The target was a surface-adhesin E family protein from an unclassified Sphingopyxis.

Target sequence: MNIIGALSASILLAAAGTASEGWRFVDTGSSNDGIVSAYYVDSYSVVRNGDTVRFRTTTIFNRTTADRDWDRSITTREGSCAAKASAILTNDYYNHGKLLEHNTDPGEVRTHSEGSMMHGAMSMVCGDEAYAGPVVADPVASANAEFAKLGG

Starting minibinder: MKRYRLSSEEPLSDEQVEQVKSFFKARSIDYDAFKFKGGYYDFYIEADNSEVFVDNENELKKILGDNYYIEPLR

Predicted complex (target, then binder):
């Protein structure tokens, strides 16, 4: 087997498993009712043109509630790396992997304060800080592992 | 009923958190508060419409300052 074939097979396996997605853990949140959430950014989704950046995030919850019938959202954002500001362009809402709604109503541009989760996420996608961890193949499985640590 | 997320862009004190909770309770609005590292919060809210946030913007700004935002959700 030549060198190209071996590297191609290894690269193809990684690309085939996560070809369009490079989810990286950002942070977790919790409520008093034992509901926990985990946030990820897709490092493979990042498209930068000058100061403008477009990227995806996902928020995963350990369960639904009476008032929230989805356990995951995938959000596309666009913003300014210098300002650390972004707006939501789209939201996809899921429950147990089933798409419930694709929403394309754009949000307002919001400047993210230093220390906030979104400021941290933007610092990573803008290249100002290293990602907090490696690409995870399955962000739902990764989120469930985080939930187990939190007792969720 | 409609759903929203109020996200703080600064850490909230315990007093601010209780004031936000009281704001929703006084209006019979259901909410769930999520606390993140550093004292940042997301409030998941169910209300009839977004008018509660517009009509009471001055009161919310007294509690939270200018560094928060509200987004509609599913």
């Amino acid at each position: 087997m030549n060198i190209i074939g071996a590297l191609s097979a290894s690269i193809l396996l990684a690309a085939a498993g996560t070809a369009s997605e490079g989810w990286r853990f950002v942070d977790t949140g919790s409520s008093n009712d034992g509901i926990v959430s985990a946030y990820y950014v897709d490092s493979y989704s990042v498209v930068r043109n000058g100061d403008t950046v477009r990227f995806r995030t996902t928020t995963i919850f350990n369960r639904t509630t009476a008032d929230r019938d989805w356990d995951r959202s995938i959000t596309t954002r666009e913003g300014s790396c210098a300002a650390k500001a972004s707006a939501i362009l789209t939201n996809d809402y899921y429950n147990h992997g089933k798409l419930l709604e694709h929403n394309t109503d754009p949000g307002e541009v919001r400047t993210h304060s230093e220390g906030s989760m979104m400021h941290g996420a933007m610092s990573m996608v803008c290249g100002d800080e290293a990602y907090a961890g490696p690409v995870v193949a399955d962000p739902v499985a990764s989120a469930n592992a985080e939930f187990a640590k939190l007792g969720g | 009923m409609k759903r929203y997320r109020l996200s703080s862009e600064e850490p909230l004190s315990d007093e601010q958190v209780e004031q936000v909770k009281s704001f929703f309770k006084a209006r019979s609005i259901d909410y769930d508060a999520f606390k993140f590292k550093g004292g940042y919060y997301d409030f998941y809210i169910e209300a009839d419409n977004s008018e509660v946030f517009v009509d009471n913007e001055n009161e919310l700004k007294k509690i939270l300052g200018d560094n928060y935002y509200i987004e509609p959700l599913r």

All structures and binding outcomes described here were predicted by computer, and none was measured in an experiment.

## Mutant 1: R3Q

R3, in the binder's first strand, lay against target D67 and hydrogen-bonded to its backbone. Replacing it with glutamine was predicted to boost binding greatly. Q3 hydrogen-bonded to target D69 and W70 instead, suggesting that a shorter, neutral amide suited this loop. The mutant became the current lead.

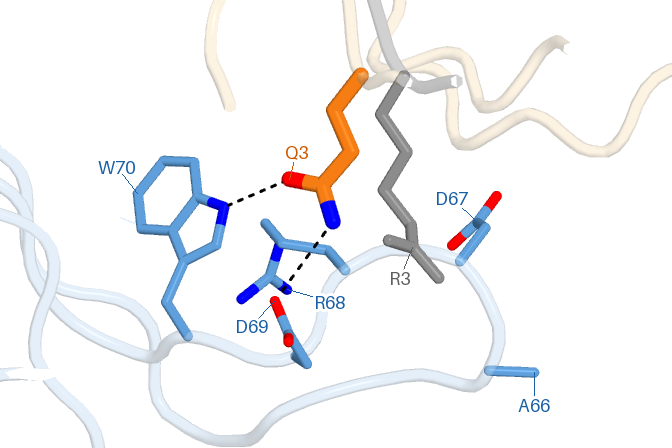
R3Q near target D67, D69 and W70, with the old side chain gray, the new one orange and target residues blue. These views use one predicted model apiece and draw its polar contacts as dashes; some don't hold up in repeat predictions, and the text doesn't count them.

## Mutant 2: Y40A and Y44K

Both tyrosines sat in the binder's third strand. Y40 touched target G115 and S116 and hydrogen-bonded to the E114 backbone, while Y44 rested on target F61 and W70. The double replacement was computed to be highly unfavorable and was discarded. No reliable binding arrangement emerged, so at least one tyrosine site probably mattered.

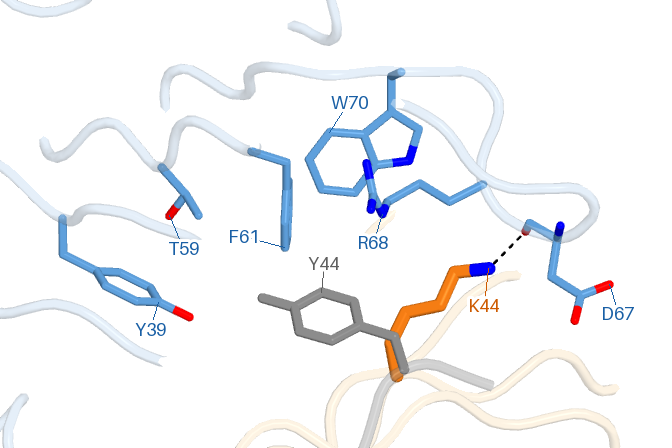
Y44K near target Y39, F61 and W70.

## Mutant 3: K37H

K37, in the binder's second strand, only grazed target D27. Histidine left predicted binding essentially unchanged. H37 settled against D27, but this contact apparently added little, and lysine stayed.

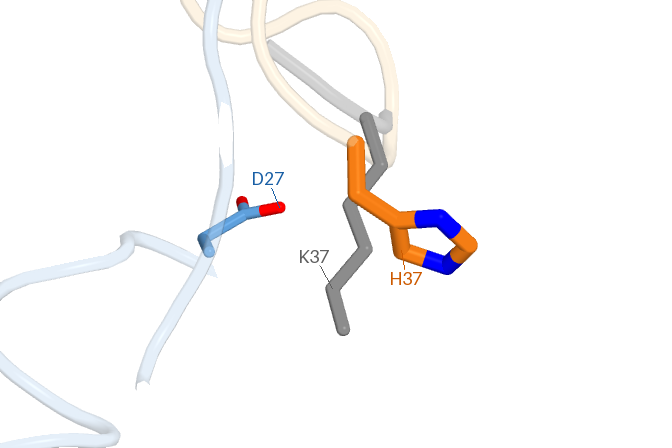
K37H beside target D27.

## Mutant 4: E9P and L73F

Binder loop residue E9 touched target H112 and hydrogen-bonded to S113. L73, near the binder's C-terminus, met target Y93 through packing and a backbone hydrogen bond. Together, the replacements were predicted to diminish binding sharply, and both were dropped. P9 kept only a backbone bond to S113, while F73 added contact with target W70. Lost hydrogen bonds or the bulkier ring could have been responsible.

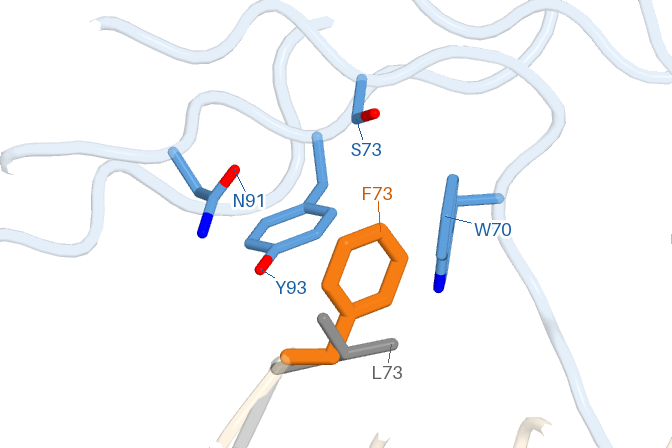
L73F near target W70 and Y93.

## Mutant 5: D32Y

D32, in the binder's second strand, lay near the like charge of target D33. Tyrosine was computed to be strongly unfavorable and was rejected. Y32 touched target I35, T65 and R68 and hydrogen-bonded to R68. These gains did not explain the result, though the large ring may have crowded the site.

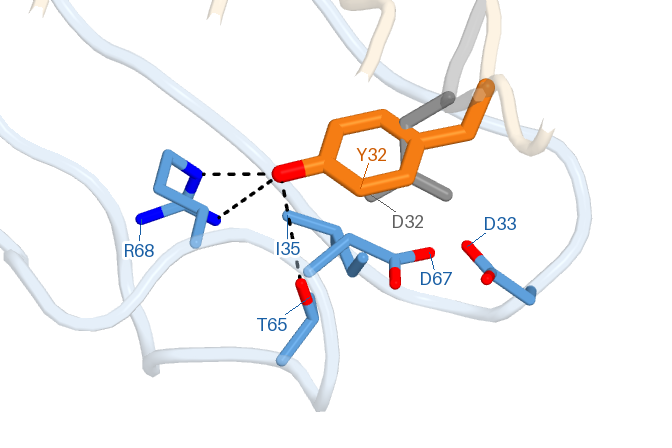
D32Y among target D33, I35, T65 and R68.

## Mutant 6: E9Q

Binder E9, which touched target H112 and hydrogen-bonded to S113, was replaced by its amide. A large boost in binding was predicted. Q9 preserved the hydrogen bonds and leaned on S113 rather than H112. Shedding a negative charge near target E114 while keeping those bonds may have helped. This mutant became the current lead.

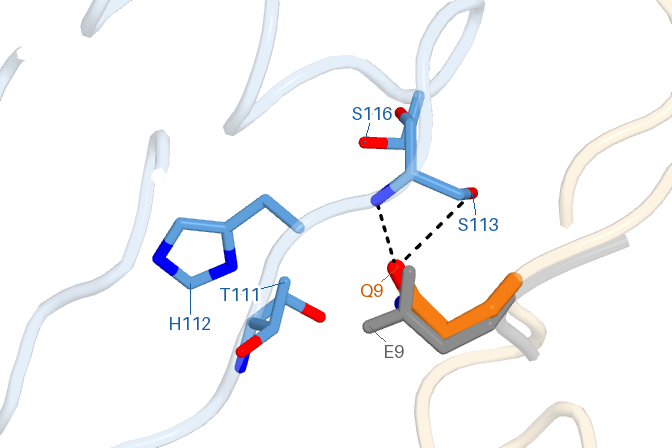
E9Q beside target H112 and S113.

## Mutant 7: K35E and Y69H

Binder K35 paired backbone to backbone with target S30. Y69, in the binder's fourth strand, lay against target R110 and H112 and hydrogen-bonded to the latter. The pair proved unfavorable in the computation and was set aside. E35 kept the pairing, while H69 retained R110 but exchanged H112 for a bond to the target T111 backbone. Binder E71 also lost its packing on target I88 and R110. Neither replacement alone could be blamed.

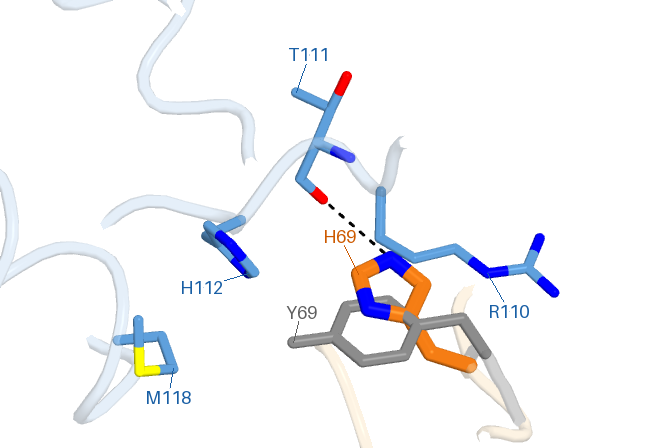
Y69H near target R110, T111 and H112.

## Mutant 8: F34Y

F34, in the binder's second strand, nestled among target S30, S31, I35, V36, S37 and F61. Adding a hydroxyl was computed to be neutral. Y34 gained target G29 and a hydrogen bond to R68 but lost V36 and S37, apparently an even trade. Phenylalanine was retained.

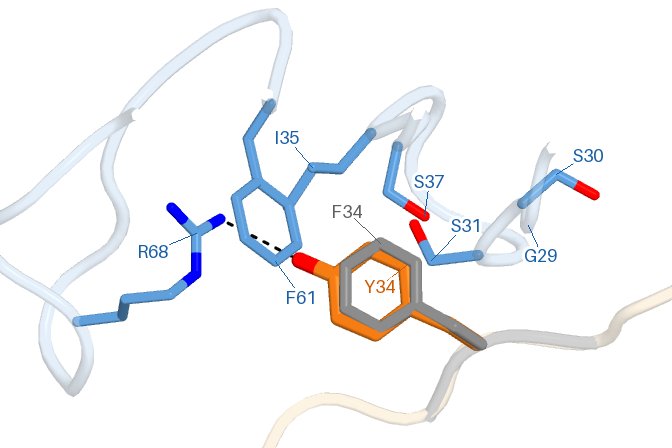
F34Y among target S30, I35, F61 and R68.

## Mutant 9: F34W

The same binder phenylalanine, lodged between target residues 30–37 and F61, was replaced by tryptophan. Predicted binding fell steeply, and the mutant was abandoned. W34 reached most of the same partners, so contacts alone offered no explanation. The site probably accommodated a single ring more comfortably than a fused pair.

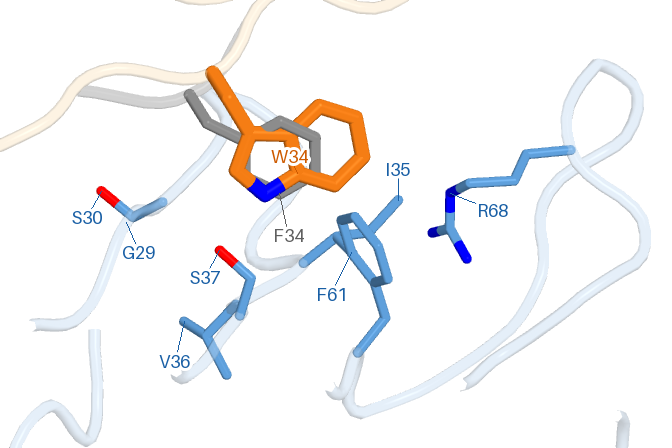
W34 from the F34W replacement among target S30, I35, S37 and F61.

## Mutant 10: L73N

In the current lead, binder L73 made a backbone hydrogen bond to target Y93. Asparagine was predicted to diminish binding and was not adopted. N73 kept that bond and touched target W70. A polar amide may have been costly to shield from water beside these aromatic rings.

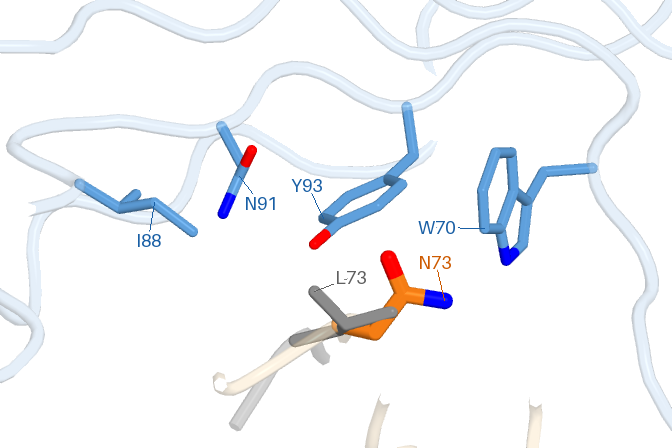
L73N near target W70 and Y93.

## Mutant 11: K21Y

K21, on the binder's helix, just brushed target N32. Tyrosine made no appreciable difference to predicted binding. Y21 found no lasting partner, consistent with a site outside the main interface, and the current lead stood.

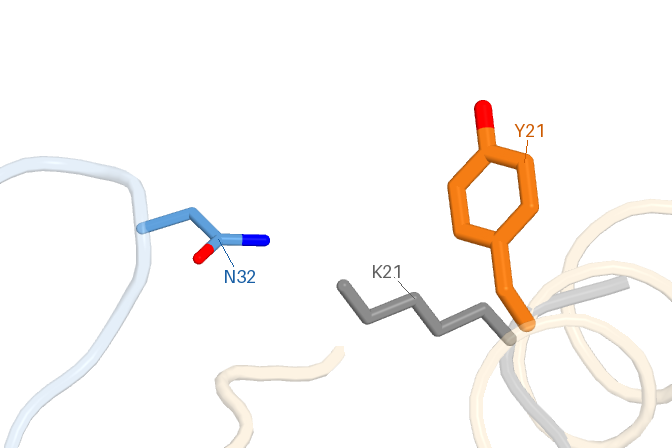
K21Y near target N32.

## Mutant 12: Y44I

Y44, in the binder's third strand, rested on target F61 and W70. With isoleucine, computed binding held level. I44 kept only F61, suggesting that a hydrophobic side chain sufficed without being aromatic. The replacement was not carried forward.

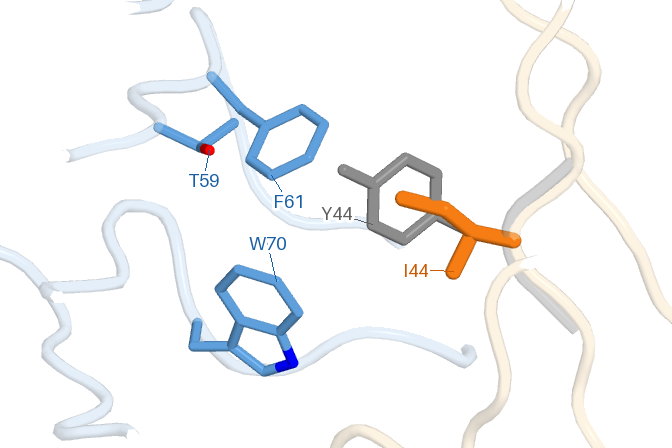
Y44I near target F61 and W70.

## Mutant 13: D32T and F36H

In the binder's second strand, D32 sat near target D33, and F36 covered target D27, T28, G29 and M117. The combination was computed to be favorable and became the current lead. T32 hydrogen-bonded to target D67, while H36 bonded to the target T28 backbone and touched G29 and Y39. Relief of charge repulsion without added bulk, the new hydrogen bonds, or both could have contributed. The two replacements were not tested separately.

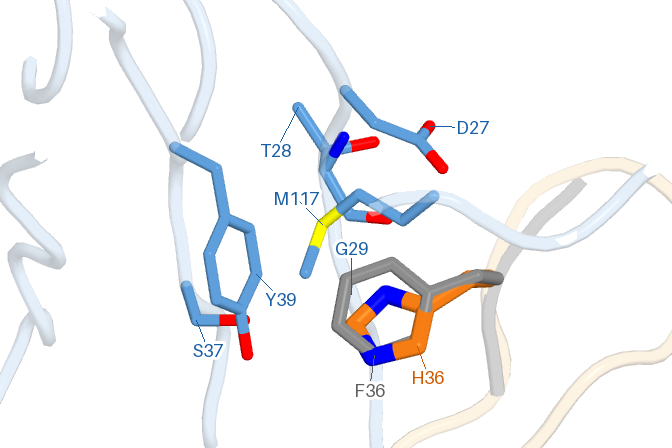
F36H near target T28, G29 and Y39.

## Mutant 14: E71R

E71, in the binder's fourth strand, formed a salt bridge with target R77 and touched I88 and R110. Reversing its charge was predicted to diminish binding, so glutamate remained. R71 kept I88 and bonded to the target D105 backbone, but the salt bridge vanished, as did some bonds between binder Q9 and target S113. A positive charge was probably unwelcome near the two target arginines.

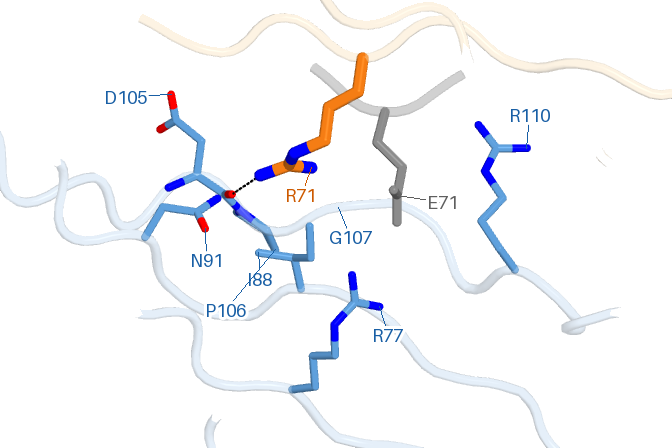
E71R among target R77, I88, D105 and R110.

## Mutant 15: A33G

A33, in the binder's second strand, had only marginal contact with target S30 and S31. Glycine was computed to be neutral and was not kept. Its contacts were equally faint, suggesting that the methyl group contributed little.

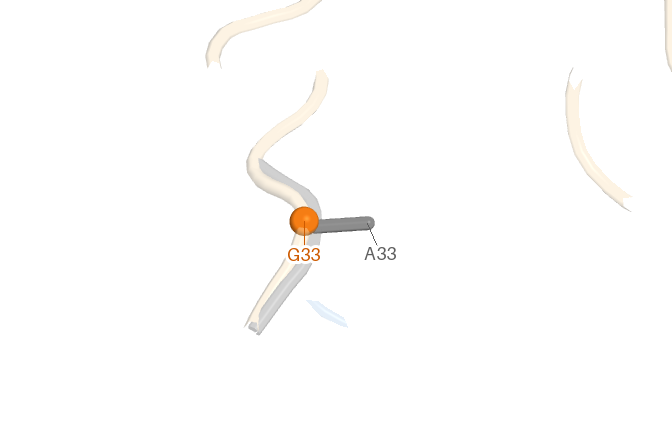
A33G, with no target residue close enough to be drawn.

## Mutant 16: I70V and P72K

In the binder's fourth strand, I70 made a backbone hydrogen bond to target R110, while P72 had no regular partner. Predicted binding stayed about the same, and neither replacement was retained. V70 preserved the bond, and K72 merely skimmed target I88 and D105. Neither side chain appeared central to recognition.

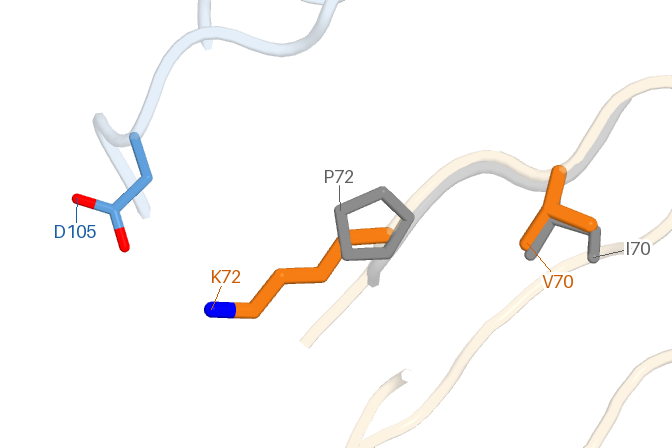
I70V and P72K, with target D105.

## Mutant 17: Y69F

Binder Y69 lay against target R110 and H112, hydrogen-bonding to H112. Removing its hydroxyl had little computed effect on binding. F69 kept only R110, and binder E71 lost its salt bridge to target R77, so neither that bridge nor the H112 bond seemed indispensable. The current lead was unchanged.

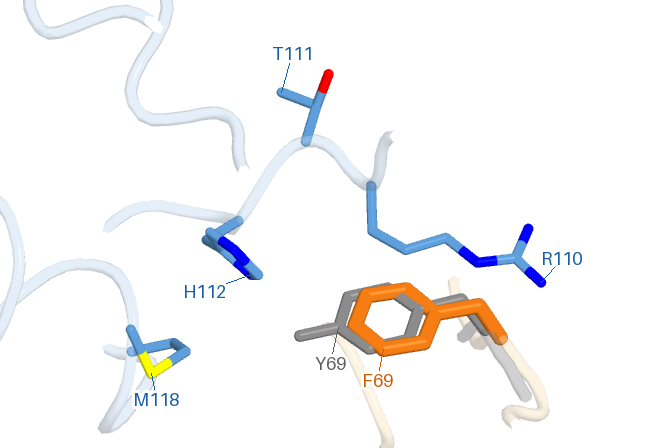
Y69F near target R110 and H112.

## Mutant 18: Y31M

Y31, in the binder's second strand, scarcely reached target D67. Methionine was predicted neither to boost nor to diminish binding. M31 made similarly slight contact, which probably explained the tolerance, and tyrosine stayed.

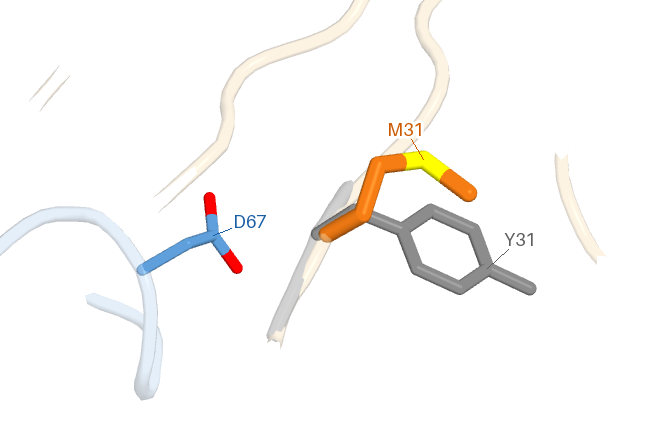
Y31M near target D67.

## Mutant 19: L73A

Binder L73 now both leaned on target Y93 and bonded to it through the backbone. Trimming it to alanine was computed to be neutral, and leucine was kept. A73 made a backbone hydrogen bond to target W70 instead. Given the asparagine result, bulk seemed dispensable here, while a polar side chain seemed less acceptable.

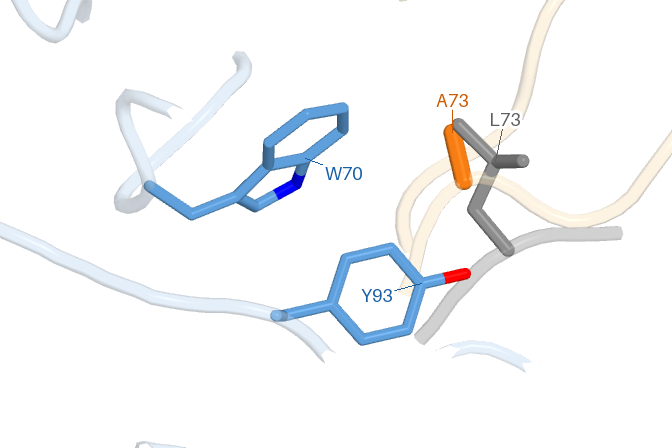
L73A near target W70 and Y93.

## What the predictions favored

The best design was mutant 13, carrying R3Q, E9Q, D32T and F36H. Its interface was modelled with confidence, and it was predicted to bind far better than the starting minibinder.

Final sequence: MKQYRLSSQEPLSDEQVEQVKSFFKARSIDYTAFKHKGGYYDFYIEADNSEVFVDNENELKKILGDNYYIEPLR

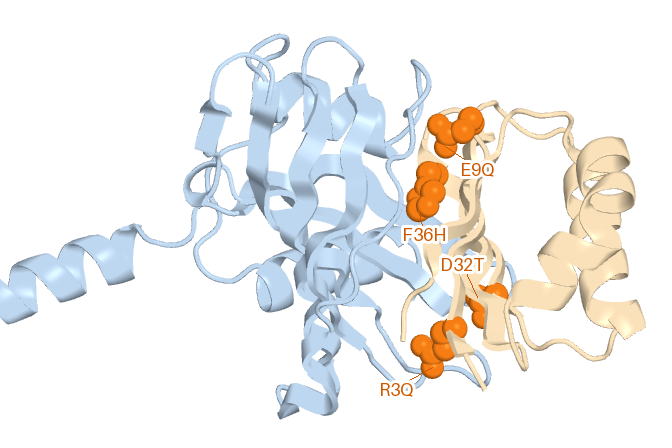
The final complex, with the target pale blue, the binder pale orange and side chains that differ from the start as orange spheres.

The predictions most clearly favored neutral amides at binder positions 3 and 9, hydrogen-bonding to target D69 and W70 and to S113, respectively. Threonine at 32 and histidine at 36 were favored as a pair, bonding to target D67 and T28.

Target F61 and its surroundings suited a single aromatic ring at binder position 34 and either tyrosine or isoleucine at 44. Position 69 accepted tyrosine or phenylalanine against target R110, glutamate was preferred to arginine at 71, and leucine or alanine served at 73. Binder K35 supplied backbone pairing with target S30. Binder R74 formed salt bridges with target D69 and E101, although it was never varied.

The replacements to avoid, by these predictions, were tyrosine at 32, tryptophan at 34, arginine at 71 and asparagine at 73, along with the pairs Y40A/Y44K, E9P/L73F and K35E/Y69H. Fit and charge appeared to matter more than simply touching more of the target.